Nanobody binders against sensory rhodopsin transducer

The target is the sensory rhodopsin transducer from Terrabacteria group bacterium ANGP1.

Target sequence: MHSEGALTWYIPDAYLPAGGSGPLVGHEAICVLNTSDERAHIEVDFYFEDREPHPGVAFSVGPRRTLHVRTDRPHMLGGFAVPRQVPYAMRVRASVPVVVQYSRMDVTQPNLTLMTCVAYAGR

Starting nanobody, numbered sequentially along the chain: QVQLVESGGGSVQAGGSLRLSCAASGRTDSIYRMAWFRQAPGKERENVAVINLIFDRTYYAESVKGRFTISRDNAKNTVYLQMNSLKPEDTAVYYCAALTADSPGNLGESSFNYWGQGTQVTVSS

Here is the predicted structure of the unmutated complex.
């Protein structure tokens, strides 16, 4: 078995919902799976409809590990605070092939909603 | 531990050039990013240029774009800042900074966990 996953991933539809008033907090997660024997270095660029991109958010995922990065937790994004209720997109680059999944939980309605998708793999 | 030592500062006339160097030593294999920051008297320290050593990406402050170039040698232990078309407003103490790979980060000052002692650059009109 050779390399698995991809080095570049895109999440074109991202949106950090309002946090809500209940015990569950609205949020997003970027989930990165590193099946390789090397540390995966990750760099995320954030793209917006009405402002310049915020580039260069970095984190890493150890060998043979997963990491679930919450976009509502600035410390997981090196201090970058994703604005709530603003449509945006992400480009995720990795130093070794990984797999990227995105999820969003919206708790602003009584009928909670959750969506998840595997990100779009670049060539 | 990572140690950073800057060199190459000095005085120059407006329009001139200087090249700063930052030599890293210690556990340099873990360095993910290196950056140059500067602090003018009475001002907050500001990002000037950043280089990502894994992806070979560079980032520049708008005030220096097109005039300054950050680069590295092939050994990845030394980073340079080539400063051209210098202006009096570039007068500051320039600091080298580094971020290791096992910390989350962005391009801001608080993301860098190792710092040099700084080198003075003075640009006279």
């Amino acid at each position: 078995m050779h390399s698995e996953g991809a080095l570049t991933w895109y999440i074109p539809d991202a949106y950090l919902p309002a946090g809500g008033s209940g015990p569950l907090v609205g949020h997003e997660a970027i989930c990165v799976l590193n099946t390789s024997d090397e540390r995966a270095h990750i760099e995320v660029d954030f793209y917006f409809e009405d402002r310049e991109p915020h580039p260069g958010v970095a984190f890493s995922v150890g060998p043979r590990r997963t990491l679930h990065v919450r976009t509502d937790r600035p410390h997981m994004l090196g201090g970058f605070a994703v604005p709530r209720q603003v449509p945006y997109a992400m480009r995720v680059r990795a130093s070794v092939p990984v797999v990227v999944q995105y999820s969003r939980m919206d708790v602003t309605q009584p009928n909670l909603t959750l969506m998840t998708c595997v990100a779009y793999a670049g060539r | 531990q990572v140690q950073l030592v800057e060199s190459g500062g000095g005085s120059v006339q407006a329009g001139g050039s200087l090249r700063l160097s930052c030599a890293a030593s210690g556990r340099t294999d873990s360095i993910y990013r290196m950056a140059w920051f500067r602090q003018a008297p009475g001002k907050e320290r500001e990002n000037v240029a950043v280089i990502n050593l894994i992806f070979d990406r560079t980032y520049y402050a708008e005030s220096v774009k097109g005039r300054f170039t950050i680069s590295r040698d092939n050994a990845k232990n030394t980073v340079y800042l080539q400063m051209n078309s210098l202006k009096p407003e570039d007068t500051a103490v320039y600091y080298c900074a580094a971020l290791t790979a096992d910390s989350p980060g962005n391009l801001g000052e608080s993301s860098f966990n190792y710092w040099g002692q700084g080198t003075q650059v003075t640009v006279s009109s």

All structures and effects on binding described here come from computation, not from experiment.

Trial 1. The change is Y59->H in the binder's CDR2. Y59 hydrogen-bonds to target E43 and lies against target P55 and G56. The variant is predicted to bind worse than the starting design and is dropped. H59 keeps only the P55 contact, probably because histidine is too short to reach the carboxylate as the tyrosine hydroxyl does.

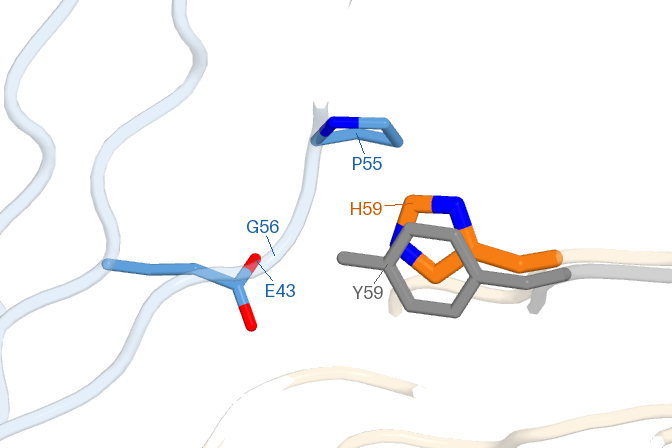
Y59->H near target E43, P55 and G56, with the old side chain in gray, the new one in orange and target residues in blue. The close-ups each come from a single predicted structure, whose polar contacts are dashed; the discussion ignores those that don't recur across predictions.

Trial 2. Y32->R in CDR1 is paired with N106->L in CDR3. Y32 rests on target H41 and A58 and hydrogen-bonds to E43, while N106 hydrogen-bonds to the backbone of target G78. The predicted effect on binding is a large loss. The variant has no reliable bound structure. Leucine cannot make the backbone hydrogen bond, and arginine puts a charge where a ring packed, so either could be responsible.

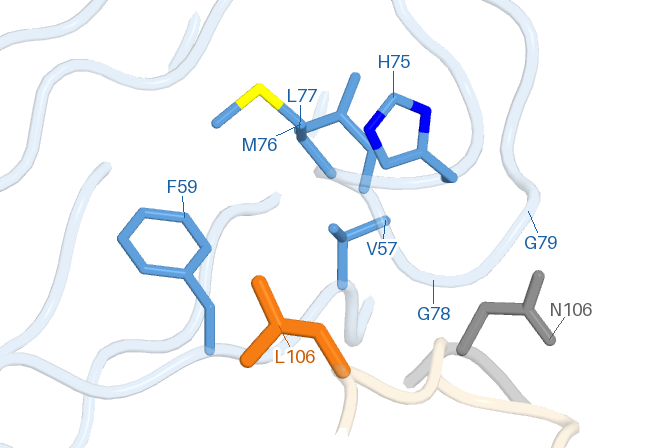
N106->L, overlaid on the earlier design's pose, near target V57, F59 and H75 to G79.

Trial 3. G105->F adds a large ring to CDR3, where the glycine backbone hydrogen-bonds to the backbone of target A58. For this binder, modelled association is strongly disfavored relative to the starting design. Its position on the target is uncertain. Backbone pairing brings two chains close together, which may leave no room for a ring.

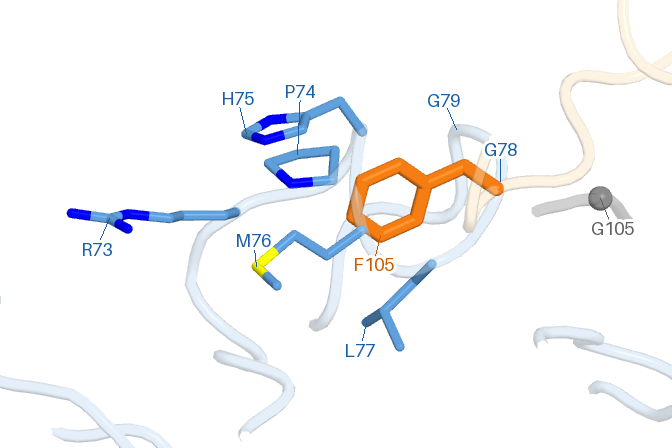
G105->F, overlaid on the earlier design's pose, near target R73 to G79.

Trial 4. Y32->F is combined with N106->L. Y32 touches target H41, A58 and E43, and N106 bonds to the target's G78 backbone. With these changes, binding is expected to be far poorer, and no dependable pose emerges. Both remove a hydrogen-bonding group. Phenylalanine otherwise closely resembles tyrosine, so suspicion falls on the leucine shared with trial 2, although it is not tested alone.

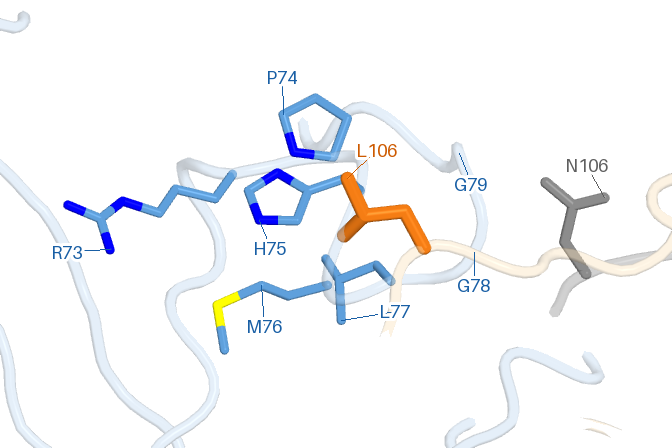
N106->L, overlaid on the earlier design's pose, near target R73 to G79.

Trial 5. Y32->M comes with I54->Y in CDR2. Both original residues touch target H41, and Y32 also contacts A58 and E43. Predicted affinity is neither gained nor lost to any clear degree, so the starting design remains the best design so far. M32 still covers H41 and A58 but makes no bond to E43, while Y54 both packs against H41 and hydrogen-bonds to it. Either the lost bond matters little or the new tyrosine makes up for it.

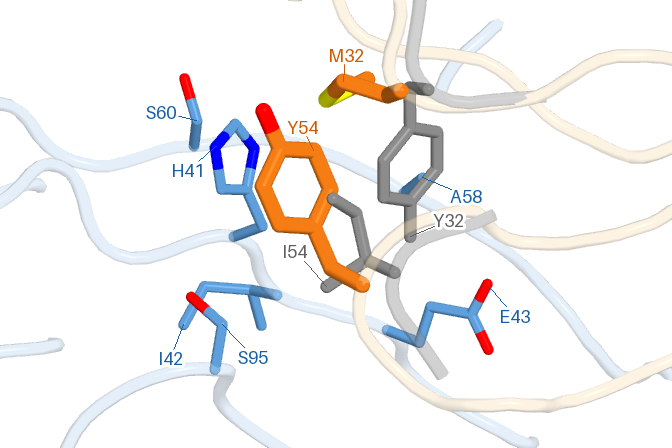
Y32->M and I54->Y near target H41, E43, A58, S60 and S95.

Trial 6. N106->F and S111->Y replace two small polar CDR3 residues, each hydrogen-bonded to the backbone of target G78. The variant is predicted to bind much worse, and it cannot be placed on the target with confidence. Two aromatic rings may crowd the target loop around G78, but their separate effects are unknown.

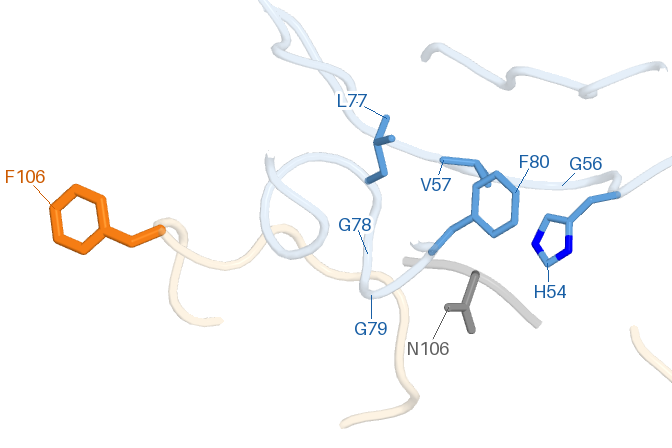
N106->F, overlaid on the earlier design's pose, near target H54, G56, V57 and L77 to F80.

Trial 7. The changes are Y32->P and F55->I. Y32 contacts target H41, A58 and E43, and F55 in CDR2 lies across target E43, R93, A94 and S95. The computed result is a large loss of binding, with no trustworthy complex to inspect. Proline may distort CDR1, and isoleucine, which branches right next to the backbone, may fit poorly where the flat ring sat.

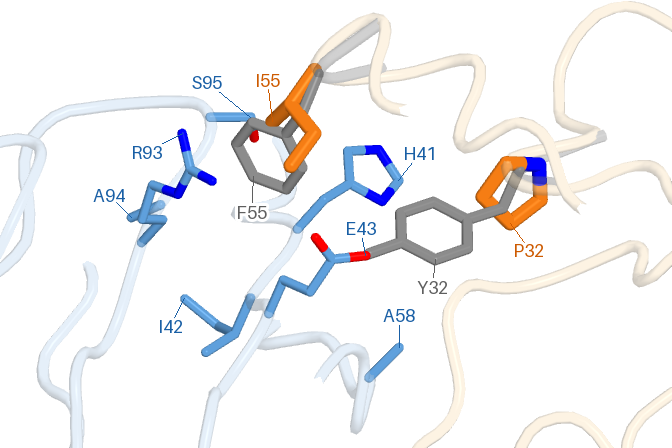
F55->I and Y32->P, overlaid on the earlier design's pose, near target H41, E43, A58 and R93 to S95.

Trial 8. G105->V puts a small branched side chain on the binder residue whose backbone pairs with target A58. Predicted association is strongly disfavored relative to the starting design, and the pose is again unresolved. Since valine and phenylalanine each fare badly on their own, this position probably needs glycine, for its small size or for the backbone angles it allows.

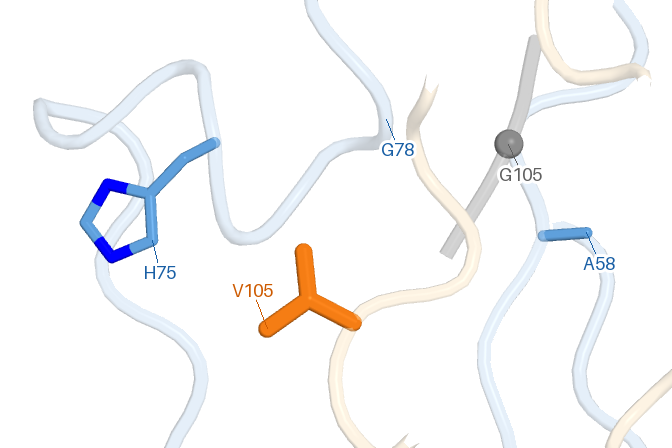
G105->V, overlaid on the earlier design's pose, near target A58, H75 and G78.

Trial 9. I54->Y is paired with F55->L. I54 touches target H41, and F55 covers target E43 and R93 to S95. With both changes, binding is expected to be better, and this becomes the best design so far. Y54 lies against H41, this time without a hydrogen bond, and L55 keeps the contacts with E43, A94 and S95. Elsewhere, binder N52 and Y59 now pack against target E43 and binder L107 meets target P55, while Y32 loses its bond to E43 and R33 its packing against G56. The pair may let the loops settle more snugly, though neither change can be credited alone.

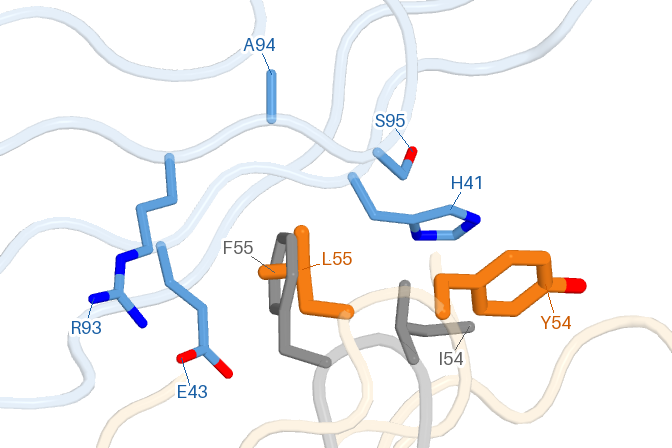
F55->L and I54->Y near target H41, E43 and R93 to S95.

Trial 10. Y32->M and N113->Q are added to the trial 9 design. Y32 now only rests on target H41 and A58, and N113 in CDR3 has no lasting contact with the target. As a result of the pair, predicted affinity is gained, and both are carried forward. M32 touches the same two residues, Q113 has no lasting contact either, and binder P104 newly meets target G78. Flexible methionine seems adequate where only packing is needed, but the contacts do not clearly explain the gain.

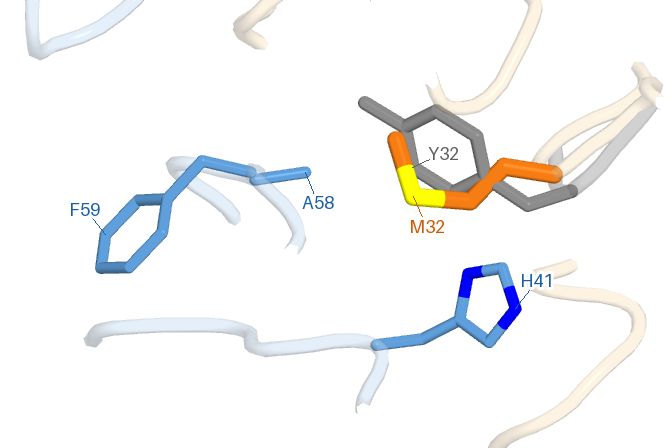
Y32->M near target H41, A58 and F59.

Trial 11. N52->F and L55->V both fall in CDR2. N52 hydrogen-bonds to target E43 and packs against it, while L55 touches target E43, A94, S95 and, in this model, R93. The variant is predicted to bind much worse than the trial 10 design and has no convincing pose. Phenylalanine replaces a partner of the carboxylate with nonpolar bulk. Valine is shorter than leucine and branches like the isoleucine of trial 7. Either could upset the fit.

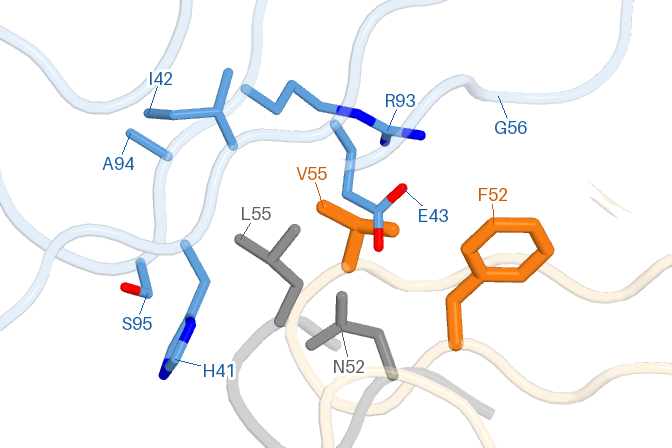
L55->V and N52->F near target H41, E43, G56 and R93 to S95.

Trial 12. L55->Q is made with S111->D. L55 covers target E43 and R93 to S95, whereas S111 by now only grazes target G78. The prediction for binding is a large loss, and the bound structure is uncertain. Glutamine puts a polar amide into a packing site, and aspartate may bring a negative charge near the target's backbone carbonyls. The trial does not separate these possibilities.

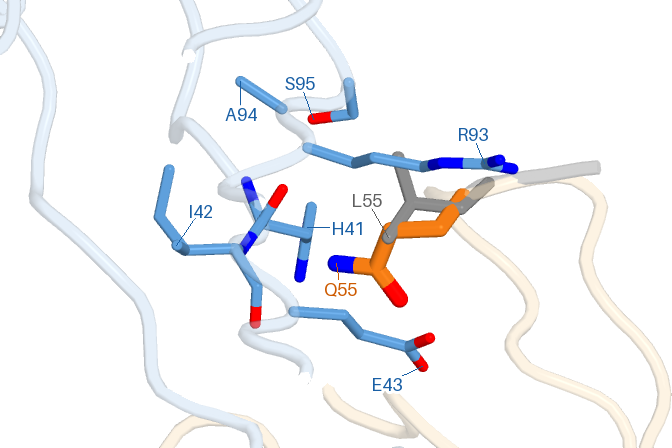
L55->Q, overlaid on the earlier design's pose, near target H41 to E43 and R93 to S95.

Trial 13. M32->D and R33->L alter neighbors in CDR1. M32 rests on target H41 and A58, and R33 forms a salt bridge with target E43 and a hydrogen bond to the G56 backbone. Modelled association is strongly disfavored relative to the best design so far, and no reliable pose is found. Together the changes remove a positive charge and add a negative one near E43, which probably suits this acidic spot poorly.

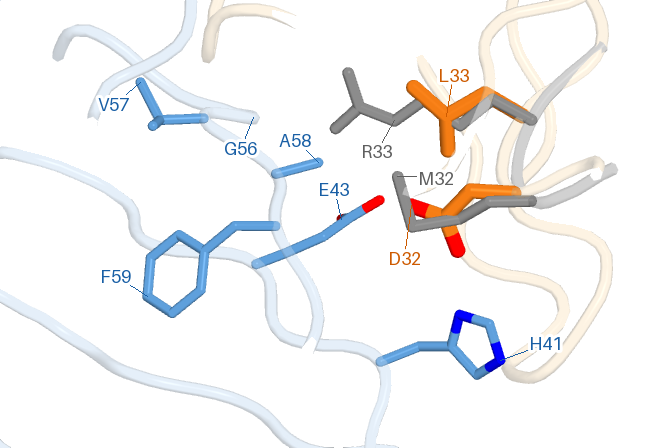
M32->D and R33->L, overlaid on the earlier design's pose, near target H41, E43 and G56 to F59.

Trial 14. N52->R places a long, positive side chain where the binder's asparagine bonds to and packs against target E43. If this change is made, binding is expected to be far poorer. The complex cannot be modelled with confidence. Although arginine complements glutamate in charge, E43 already pairs with binder R33 and R57, and target R93 is nearby. Crowding would fit both this result and the phenylalanine variant of trial 11, and charge repulsion may add to it here.

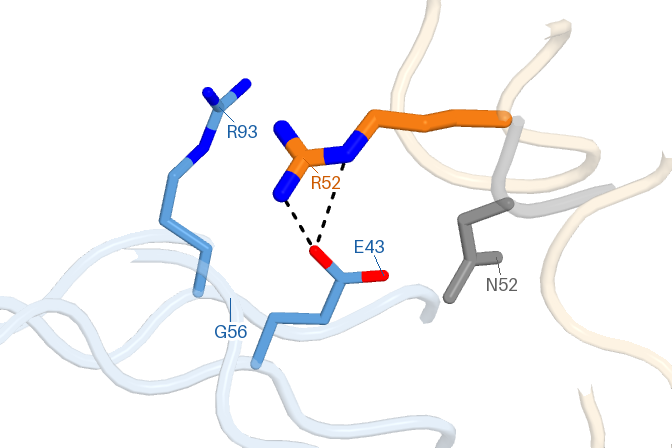
N52->R near target E43, G56 and R93.

Trial 15. N106->T is made alone, at the CDR3 residue that hydrogen-bonds to the backbone of target G78. Predicted affinity is gained over the trial 10 design, and the change is kept. T106 gives up that bond and packs against target H54, G78 and F80. The bond is therefore dispensable in this design. A compact side chain may fit here where the larger leucine and phenylalanine would not, though those were only tried alongside other changes.

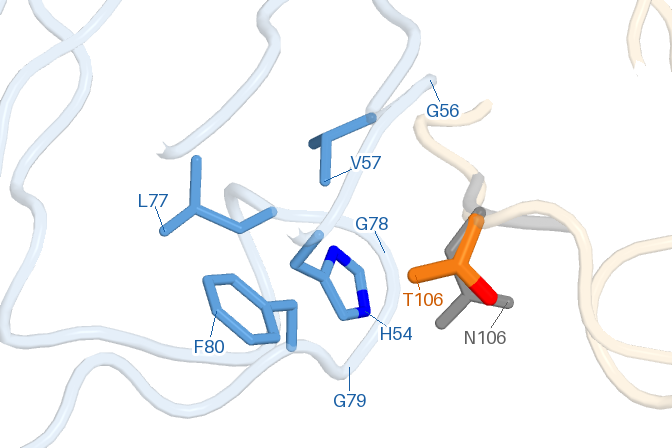
N106->T near target H54, G56, V57 and L77 to F80.

The best design overall is that of trial 15, carrying Y32->M, I54->Y, F55->L, N106->T and N113->Q. It is predicted to bind far better than the starting nanobody, and its interface is modelled with confidence.

Final sequence: QVQLVESGGGSVQAGGSLRLSCAASGRTDSIMRMAWFRQAPGKERENVAVINLYLDRTYYAESVKGRFTISRDNAKNTVYLQMNSLKPEDTAVYYCAALTADSPGTLGESSFQYWGQGTQVTVSS

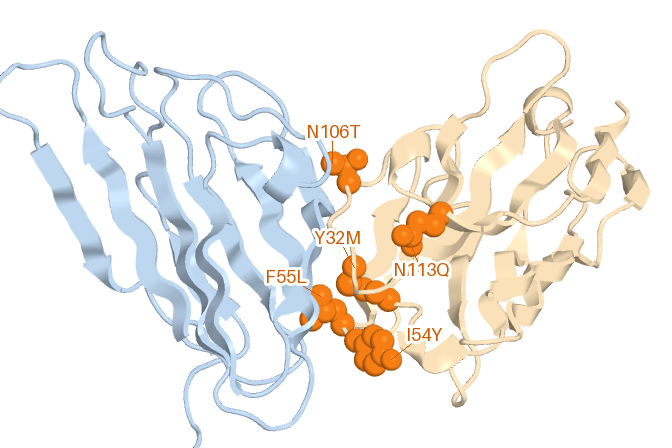
The final complex, with the target in pale blue, the binder in pale orange and the side chains that differ from the start as orange spheres.

The predictions favor a binder that surrounds target E43, on an exposed strand, with well-fitted polar partners. Binder R33 and R57 supply salt bridges, with R57 also reaching target D45 despite lying near R91 and R93. N52 and Y59 supply hydrogen bonds. Shortening Y59 to histidine or putting a third arginine at position 52 is disfavored.

Beside this polar center, the predictions favor packing side chains: methionine at binder position 32 against target H41 and A58, tyrosine at 54 against H41, and leucine at 55 across E43, A94 and S95. Variants with charge or proline at 32, or with isoleucine, valine or glutamine at 55, all fare badly, though always in combination with another change.

In CDR3, the predictions favor a close approach. Binder G105 and A101 use their backbones to bond to target A58 and S60, P104 rests on target M76 and G78, and L107 on target P55 and G56. The modelled preference is for glycine at 105 and a compact threonine at 106 against target H54, G78 and F80, with added bulk best avoided at both positions.